# Substitutions in a minibinder against the UPF0231 protein VF_2154

The target was the UPF0231 protein VF_2154 from Vibrionaceae.

Target sequence: MDYEFKKNTLEGTYHANFSMGHEAMGRWLVEDVAKNTDLLAEIYKHIALIKNTQDEWTLSGKVMTLVLSDQEVIVQENALFEQSDEEFEEDIHMYDDECISVCGLEDFETMLQSWEAFINRF

Starting binder sequence: PPPPTPAERKKLIEMLIKDTIQLYDEIYGYLNADEGEKEMYKQYIENLIENIKQILERLFPELAQ

Backbone model:
């Protein structure tokens, strides 16, 4: 998982570009995390707890849902999933790489530290 | 686009000064960085250069040709 963070100074907006298959992570960072340092602190707390307890933690944002576990982190669209009777095919919704991102817990923590350092610097 | 008002011009100059100071710091960081860190500094430098260019084009529309 590779990423690049940018700020547009005139607009005051942040942008997060992620490698193919991880676009959902970038959307989650910009739209649901943004500059919310209290949210970041809560996420770090749960990362530490998961390393010790093997619990799972879910955070529902405005656009995306985060799922933390000791083995992996999942970010997926809220627009989801709503069960639908209109769809007949098995596996109704093919995984679209833009709708879900999966990475390791350590890679996720490193990425969050990079985001925090970036927003404090830009 | 309309020229910036005096208040907008002051804010643009403040943005320009801040980003220019940061650009200096990031260039210095790049020159002293280990190879593993240079890519981060390069991305920061590129971001600041583009923002400075946009600010200058707002202050001096003739530069935006």
């Amino acid at each position: 998982m590779d990423y690049e963070f940018k700020k547009n100074t005139l607009e005051g907006t942040y942008h997060a570009n992620f490698s193919m298959g991880h676009e959902a992570m970038g959307r989650w960072l910009v739209e649901d995390v943004a500059k919310n340092t209290d949210l970041l602190a809560e996420i770090y707390k749960h990362i530490a707890l998961i390393k010790n307890t093997q619990d799972e933690w879910t955070l529902s944002g405005k656009v995306m849902t985060l799922v933390l576990s000791d083995q992996e982190v999942i970010v997926q669209e809220n627009a989801l999933f709503e069960q639908s009777d209109e769809e007949f095919e098995e596996d109704i919704h093919m995984y679209d790489d833009e709708c879900i991102s999966v990475c390791g817990l350590e890679d996720f923590e490193t990425m969050l530290q990079s985001w925090e350092a970036f927003i404090n610097r830009f | 686009p309309p020229p910036p008002t005096p208040a907008e011009r002051k804010k643009l100059i403040e943005m320009l000064i801040k980003d220019t100071i940061q650009l200096y710091d990031e260039i210095y960081g790049y020159l002293n960085a280990d190879e593993g860190e240079k890519e981060m500094y390069k991305q920061y430098i590129e971001n600041l250069i583009e923002n400075i260019k946009q600010i200058l084009e707002r202050l001096f529309p003739e530069l935006a040709q």

All structures and binding changes described here were predicted by a computational model, and none was measured.

Round 1. K11E, A33S and Q43R, applied to the starting binder, yielded a design predicted to bind about equally well. Binder positions 11, in helix 1, and 33, in the loop, made no lasting contact with the target before or after. In helix 2, the binder's Q43 had rested against target E4, and R43 kept that contact while adding a salt bridge. The new ion pair brought no evident gain, perhaps because pairing charges at a surface often barely repays the cost of displacing their water. The starting design remained the incumbent.

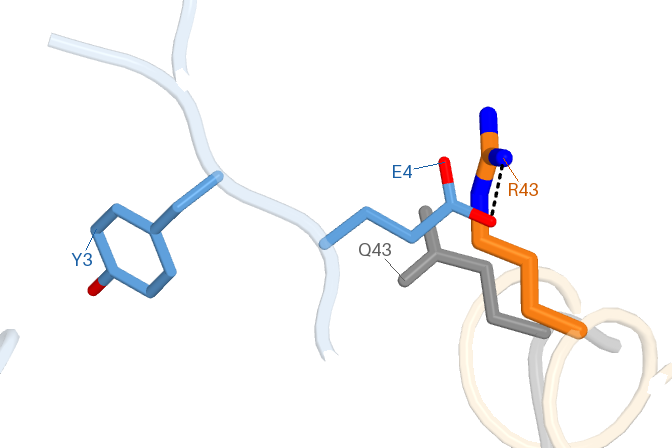
Q43R beside target Y3 and E4, with the old side chain in gray, the new one in orange and the target's residues in blue. Dashes in these pictures mark polar contacts in a single prediction; the text follows the consensus of the predictions, so the two can differ.

Round 2. With Y41W and Q54H in place, predicted binding fell steeply. Both positions lay in binder helix 2 at the margin of the interface, where Y41 had grazed target R121 and Q54 had grazed target N8 and L10. The variant could not be placed reliably on the target, and such light contacts did not explain so large a loss. Neither substitution was kept.

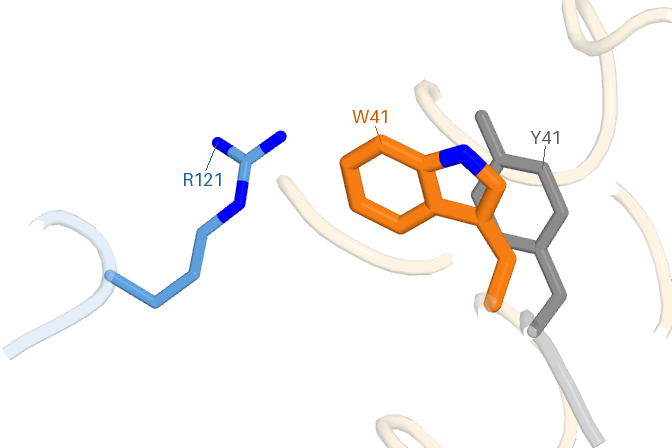
Y41W shown with target R121.

Round 3. Once Q43F, L48F and N51G were introduced, the binder was predicted to hold the target far more loosely, and no dependable complex emerged. In the incumbent, N51 of helix 2 had hydrogen-bonded to the backbone of target K7 and T9 and to the T9 side chain. Glycine has no side chain to make those bonds, and it also tends to destabilize helices. The new rings might also have fitted poorly where binder Q43 met target E4 and binder L48 met target F122. The effects could not be separated, and the incumbent stood.

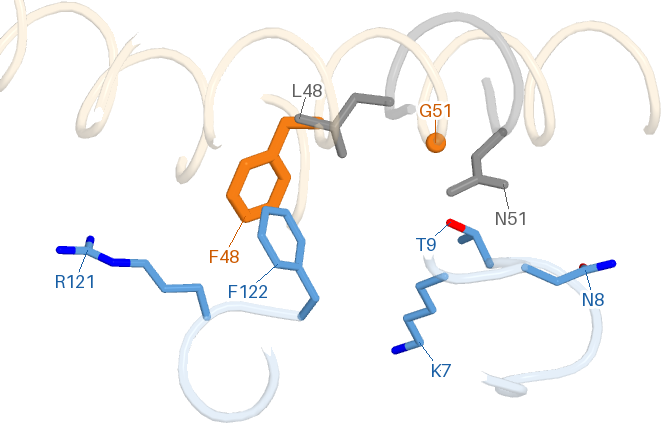
N51G and L48F with target K7, N8, T9, R121 and F122.

Round 4. Computed affinity following D19H, Y44D and N51D turned out much lower. Binder D19, in helix 1, had shared target T9 as a hydrogen-bond partner with binder N51, while Y44, in helix 2, had lain against target F118, R121 and F122. The variant had no trustworthy pose, but chemistry suggested possible causes. Aspartate at 44 put a small charged group where a ring had covered nonpolar surface, and aspartate at 51 lacked the hydrogen-bond donor of asparagine. The set was discarded.

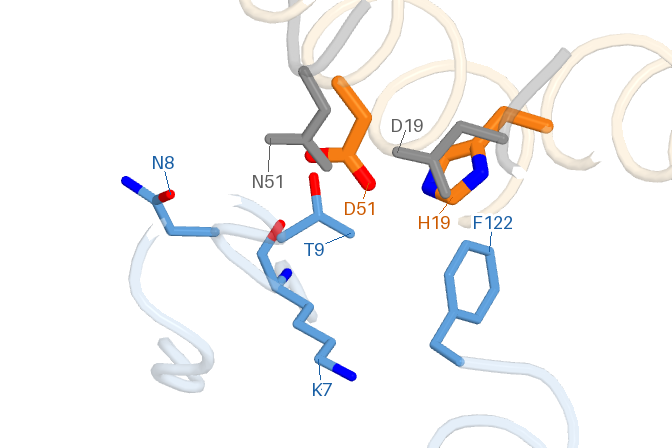
N51D and D19H with target K7, N8, T9 and F122.

Round 5. The R58V variant showed essentially unchanged binding in the model. The binder's R58, toward the end of helix 2, had only brushed target L10, and valine did the same. Since a long charged side chain could be exchanged for a short nonpolar one, this position appeared to contribute little. The incumbent kept R58.

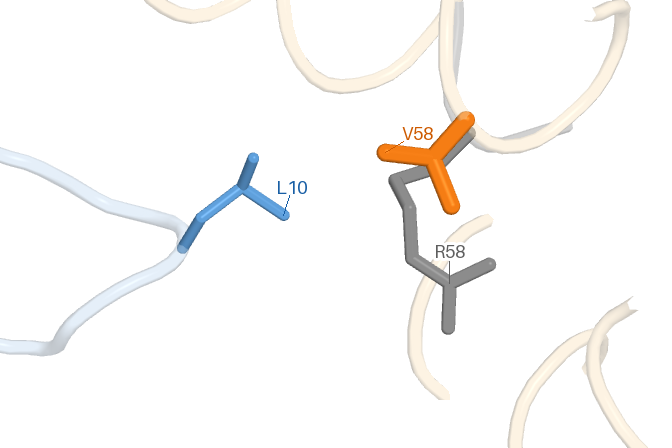
R58V beside target L10.

Round 6. The verdict on D19S, Q43N and L48M was reduced predicted binding. The binder's shorter S19 lost the hydrogen bond to target T9 and scarcely reached it, and N43 likewise drew back from target E4. M48 still lay against target F122, although binder Q22 no longer did. A like-charge approach between binder K18 and target K7 also disappeared, but any relief was apparently outweighed by the lost contacts. The variant was set aside.

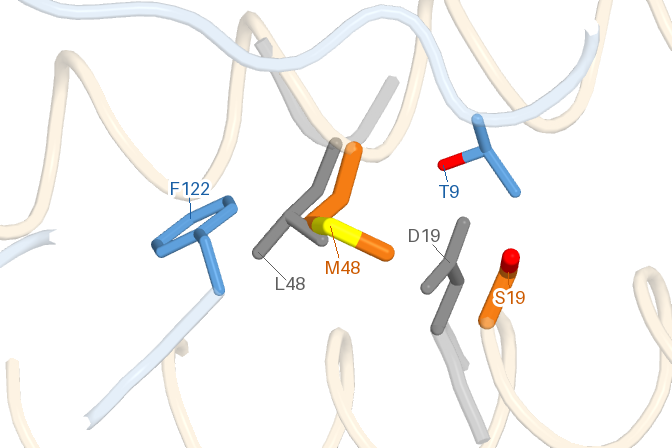
D19S and L48M with target T9 and F122.

Round 7. R58K yielded a binder computed to be on a par with the incumbent. Lysine preserved the positive charge and settled against target L10, which arginine had only skimmed. The closer contact made no clear difference, again suggesting a tolerant position, and the substitution was not carried forward.

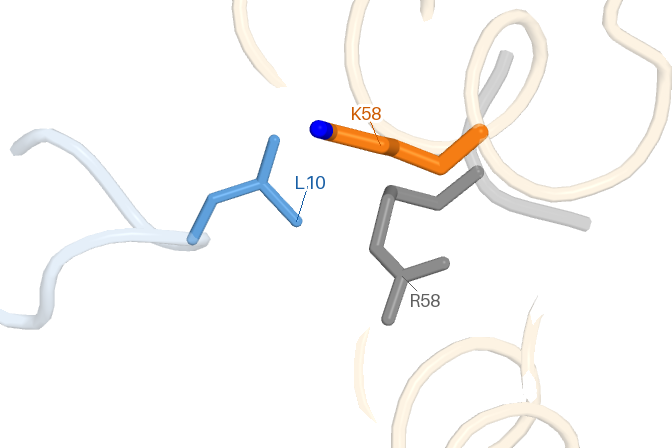
R58K beside target L10.

Round 8. With Q43I, Y44Q and N51H in place, modelled binding dropped sharply, leaving no reliable pose. All three lay in binder helix 2. Isoleucine brought a nonpolar group to the position facing target E4, glutamine removed the ring that had met target F118, R121 and F122, and histidine probably could not reproduce the bonds of asparagine to target K7 and T9. Any of these could have contributed, and none was retained.

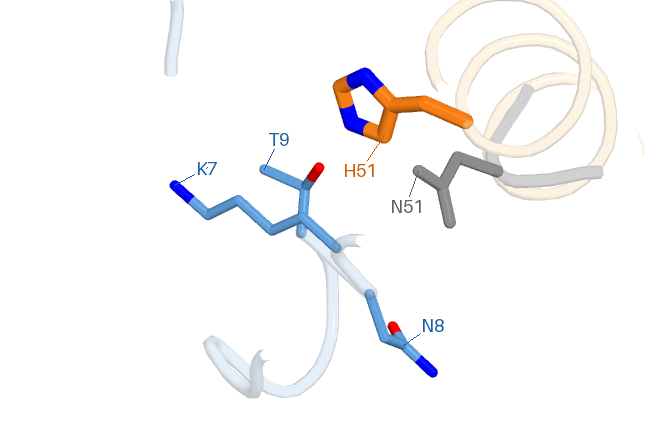
N51H with target K7, N8 and T9.

Round 9. Once Y44K was introduced alone, the binder was expected to bind far more loosely. No convincing complex was found, and this time the loss could be assigned to a single position. Tyrosine had offered a broad, flat surface to target F118, R121 and F122. Lysine presumably covered the phenylalanines poorly while bringing a positive charge toward the arginine. The starting design was still the incumbent.

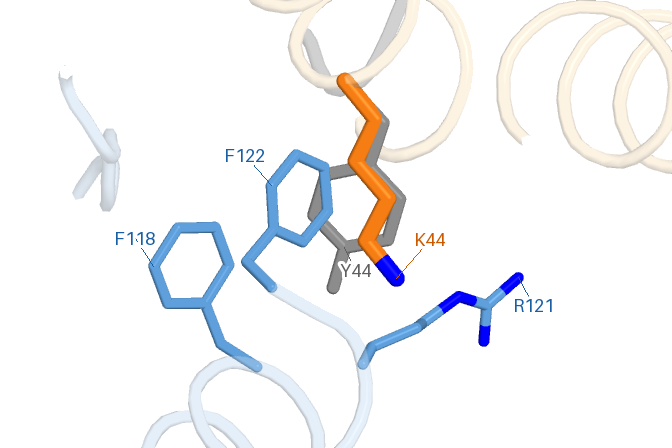
Y44K, laid onto the earlier design's pose, with target F118, R121 and F122.

Round 10. Predicted affinity following K10E and Y44W turned out higher. Binder position 10, in helix 1, had no persistent target contact as either residue. W44 kept the contacts of tyrosine with target F118, R121 and F122 and extended them to A117. Wider coverage of this largely nonpolar patch by the indole ring was the likeliest explanation, although the two substitutions were not tested separately. Both passed into the new incumbent.

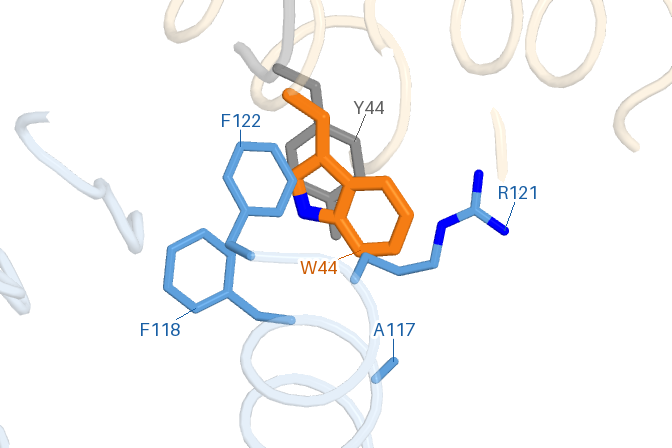
Y44W with target A117, F118, R121 and F122.

Round 11. The variant carrying E26Y, W44M and E46Y showed greatly reduced binding in the prediction and could not be positioned with confidence. E26Y removed the helix 1 carboxylate that had formed a salt bridge with target R121, and W44M exchanged the broad ring for a thin, flexible chain. E46Y removed a binder charge that had lain near the similarly charged target E4, but if this helped, it did not compensate. The incumbent was unchanged.

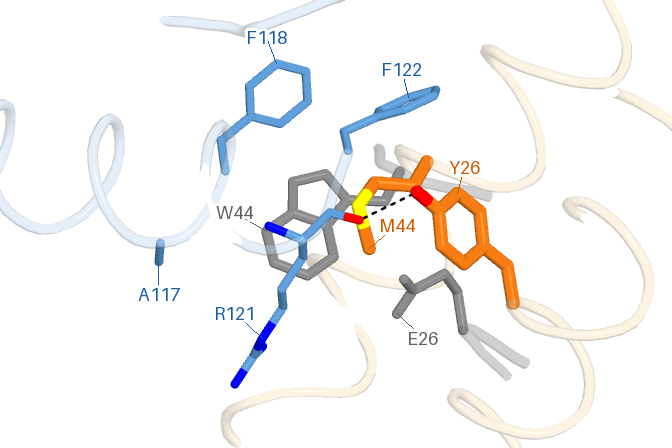
W44M and E26Y with target A117, F118, R121 and F122.

Round 12. The computed verdict on Q43F and E46N was much weaker binding. Binder F43 lay against target K6 as well as E4, while N46 made no stable contact, ending the like-charge approach to E4. Both changes might have looked favorable locally. Binder W44, however, lost its contact with target A117, which hinted at a shift in how helix 2 sat. The contacts did not fully account for the size of the loss, and the pair was rejected.

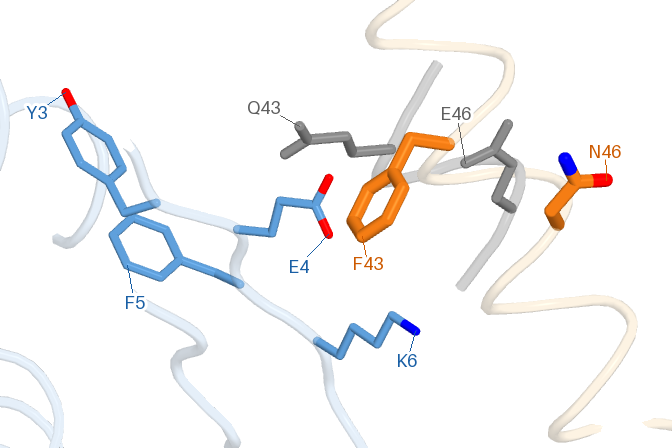
Q43F and E46N with target Y3, E4, F5 and K6.

Round 13. I21Q and N51Q, applied to the incumbent, yielded a far looser predicted binder with no well-defined pose. Glutamine retained the amide of binder N51 but carried it one methylene farther out, plausibly spoiling the hydrogen bonds to target K7 and T9. Backbone partners have little freedom to follow a displaced side chain. Binder I21, in helix 1, had no regular target contact, yet making it polar could have weakened the binder's own fold. Both substitutions were dropped.

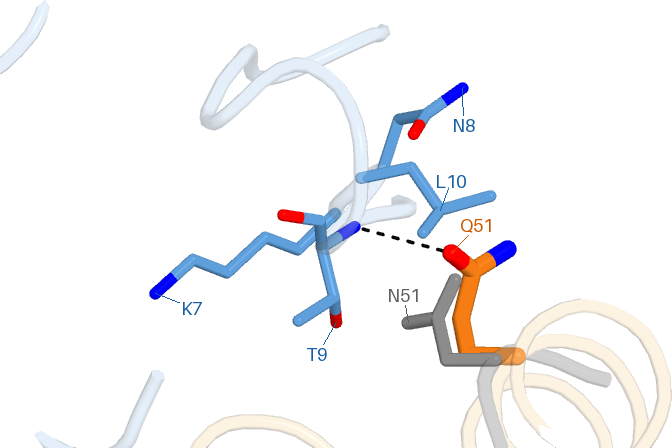
N51Q with target K7, N8, T9 and L10.

Round 14. With W44Y and N47S in place, predicted binding fell a long way, and the model found no secure placement. Binder N47, in helix 2, had leaned on target K6 and hydrogen-bonded to the backbone of K7, a strand that serine may have been too short to reach. Because tyrosine at 44 had supported a complex in the starting design, the reversion alone seemed unlikely to explain the collapse. The incumbent kept W44 and N47.

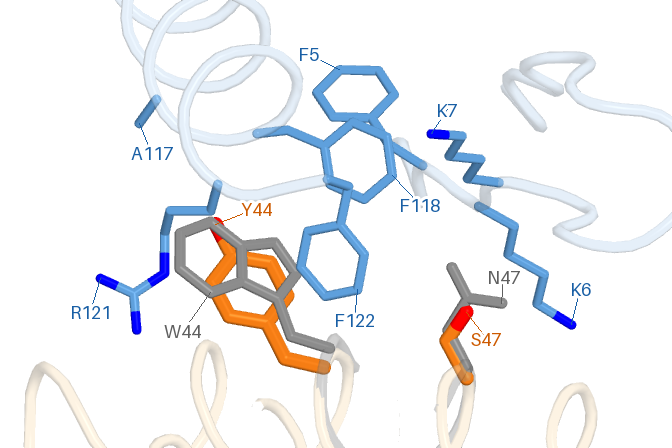
W44Y and N47S with target F5, K6, K7, A117, F118, R121 and F122.

Round 15. Once E37K, M40E and W44Y were made in helix 2, the binder held the target more loosely in the model. Position 37 had no steady partner either way. Binder M40 had lightly touched target A117, whereas E40 did not, and Y44 retained target F118, R121 and F122 but also gave up A117. A new contact between binder N47 and target F122 did not make up the difference. The result fitted a preference for tryptophan at 44 without isolating it, and the incumbent stood.

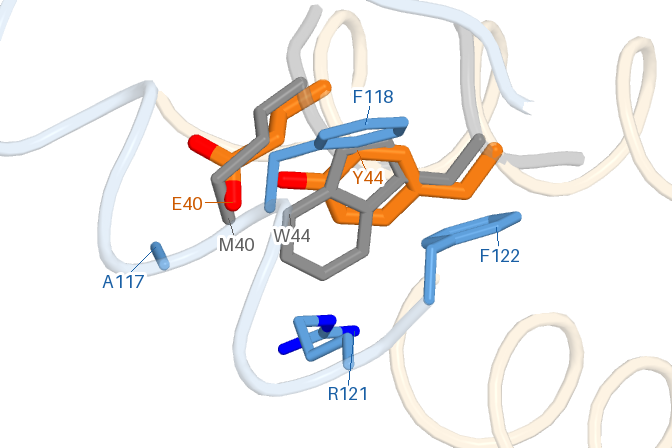
W44Y and M40E with target A117, F118, R121 and F122.

Round 16. Modelled affinity following D25E turned out higher. The binder's D25, in helix 1, had only just reached target R121, whereas glutamate formed a salt bridge with it. The charge was the same, so the gain most likely came from the extra methylene, which carried the carboxylate within pairing distance. Target R121 now engaged both E25 and E26 of the binder, and this variant became the incumbent.

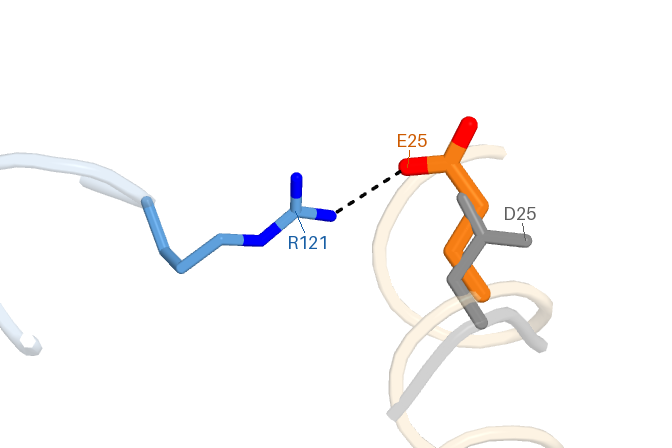
D25E beside target R121.

Round 17. The M15F and W44L variant showed severely reduced predicted binding. In helix 1, binder F15 met target T9 and L10 as methionine had. Binder L44 still touched target F118, R121 and F122 but not A117. The salt bridge from binder E25 to target R121 was also lost, as was the hydrogen bond from binder N51 to the backbone of target T9. A smaller residue at 44, a bulkier one at 15, or both may have shifted the binder on the target. Neither was kept.

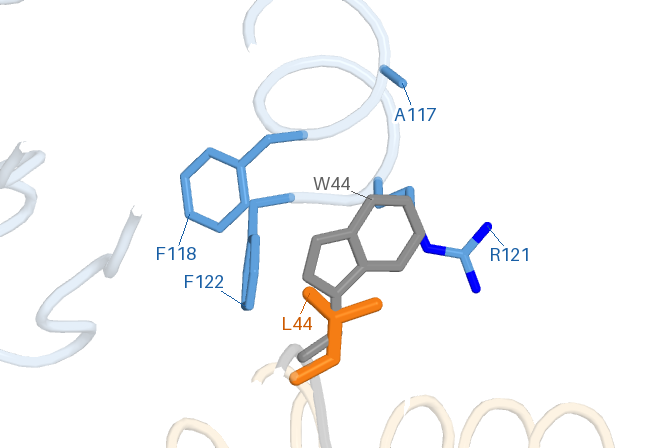
W44L with target A117, F118, R121 and F122.

Round 18. The verdict on L12I, Y24I and Q43E was improved predicted binding. In helix 1, binder I12 nestled against target L10, which leucine had merely grazed, while position 24 had no consistent target contact before or after. In helix 2, E43 stayed against target E4 despite now sharing its negative charge. Closer nonpolar packing at 12 was a plausible source of the gain, but no substitution was isolated, and the contacts gave no reason for E43 to help. All three were carried forward.

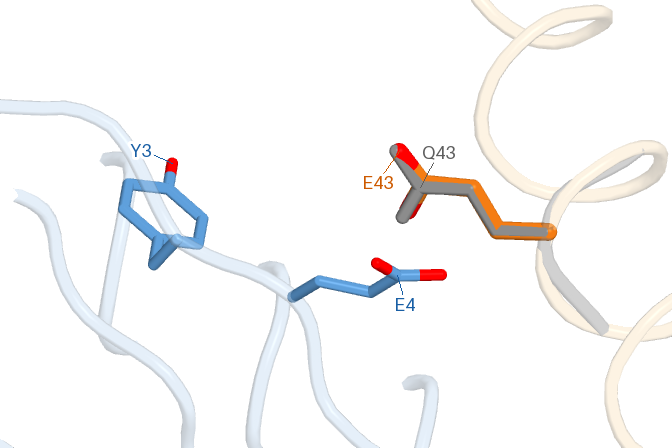
Q43E beside target Y3 and E4.

The best design overall was that of round 18, which combined K10E, L12I, Y24I, D25E, Q43E and Y44W. It was predicted to bind far better than the starting design, and its interface was modelled with confidence.

Final binder sequence: PPPPTPAEREKIIEMLIKDTIQLIEEIYGYLNADEGEKEMYKEWIENLIENIKQILERLFPELAQ

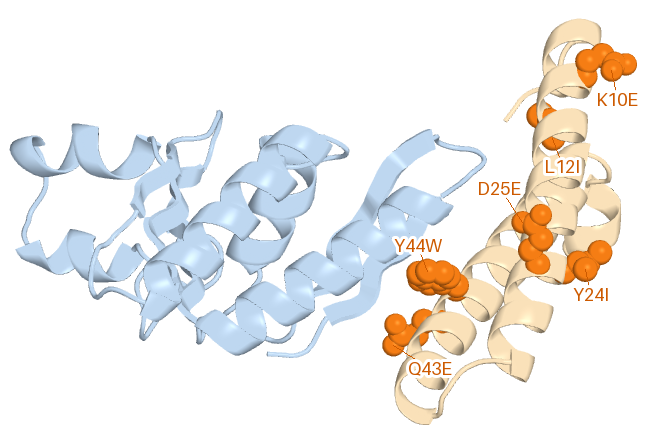
The whole final complex, with the target in pale blue, the binder in pale orange and the side chains that differ from the start as orange spheres.

The predictions favored a large aromatic side chain at binder position 44, with tryptophan the best of those tried for covering target A117, F118, R121 and F122. Nearby, the best design kept binder L48 against F122, Q22 bonded to the backbone of R121, and glutamates at 25 and 26 long enough to pair with that arginine. Along target K6 to T9, the predictions favored keeping short, well-placed hydrogen-bonding side chains, namely binder D19, N47 and N51, although these were only ever changed alongside other residues. Nonpolar I12, M15 and I55 of the binder covered target L10.

The changes to avoid were smaller, nonaromatic or charged residues at binder position 44 and, more tentatively, any alteration of length or bonding chemistry at 19, 47 and 51. Position 58 tolerated both replacements tried. Adding a salt bridge to target E4 or removing a like charge near it never accompanied a predicted gain, so R121 was the more promising target residue for charge pairing.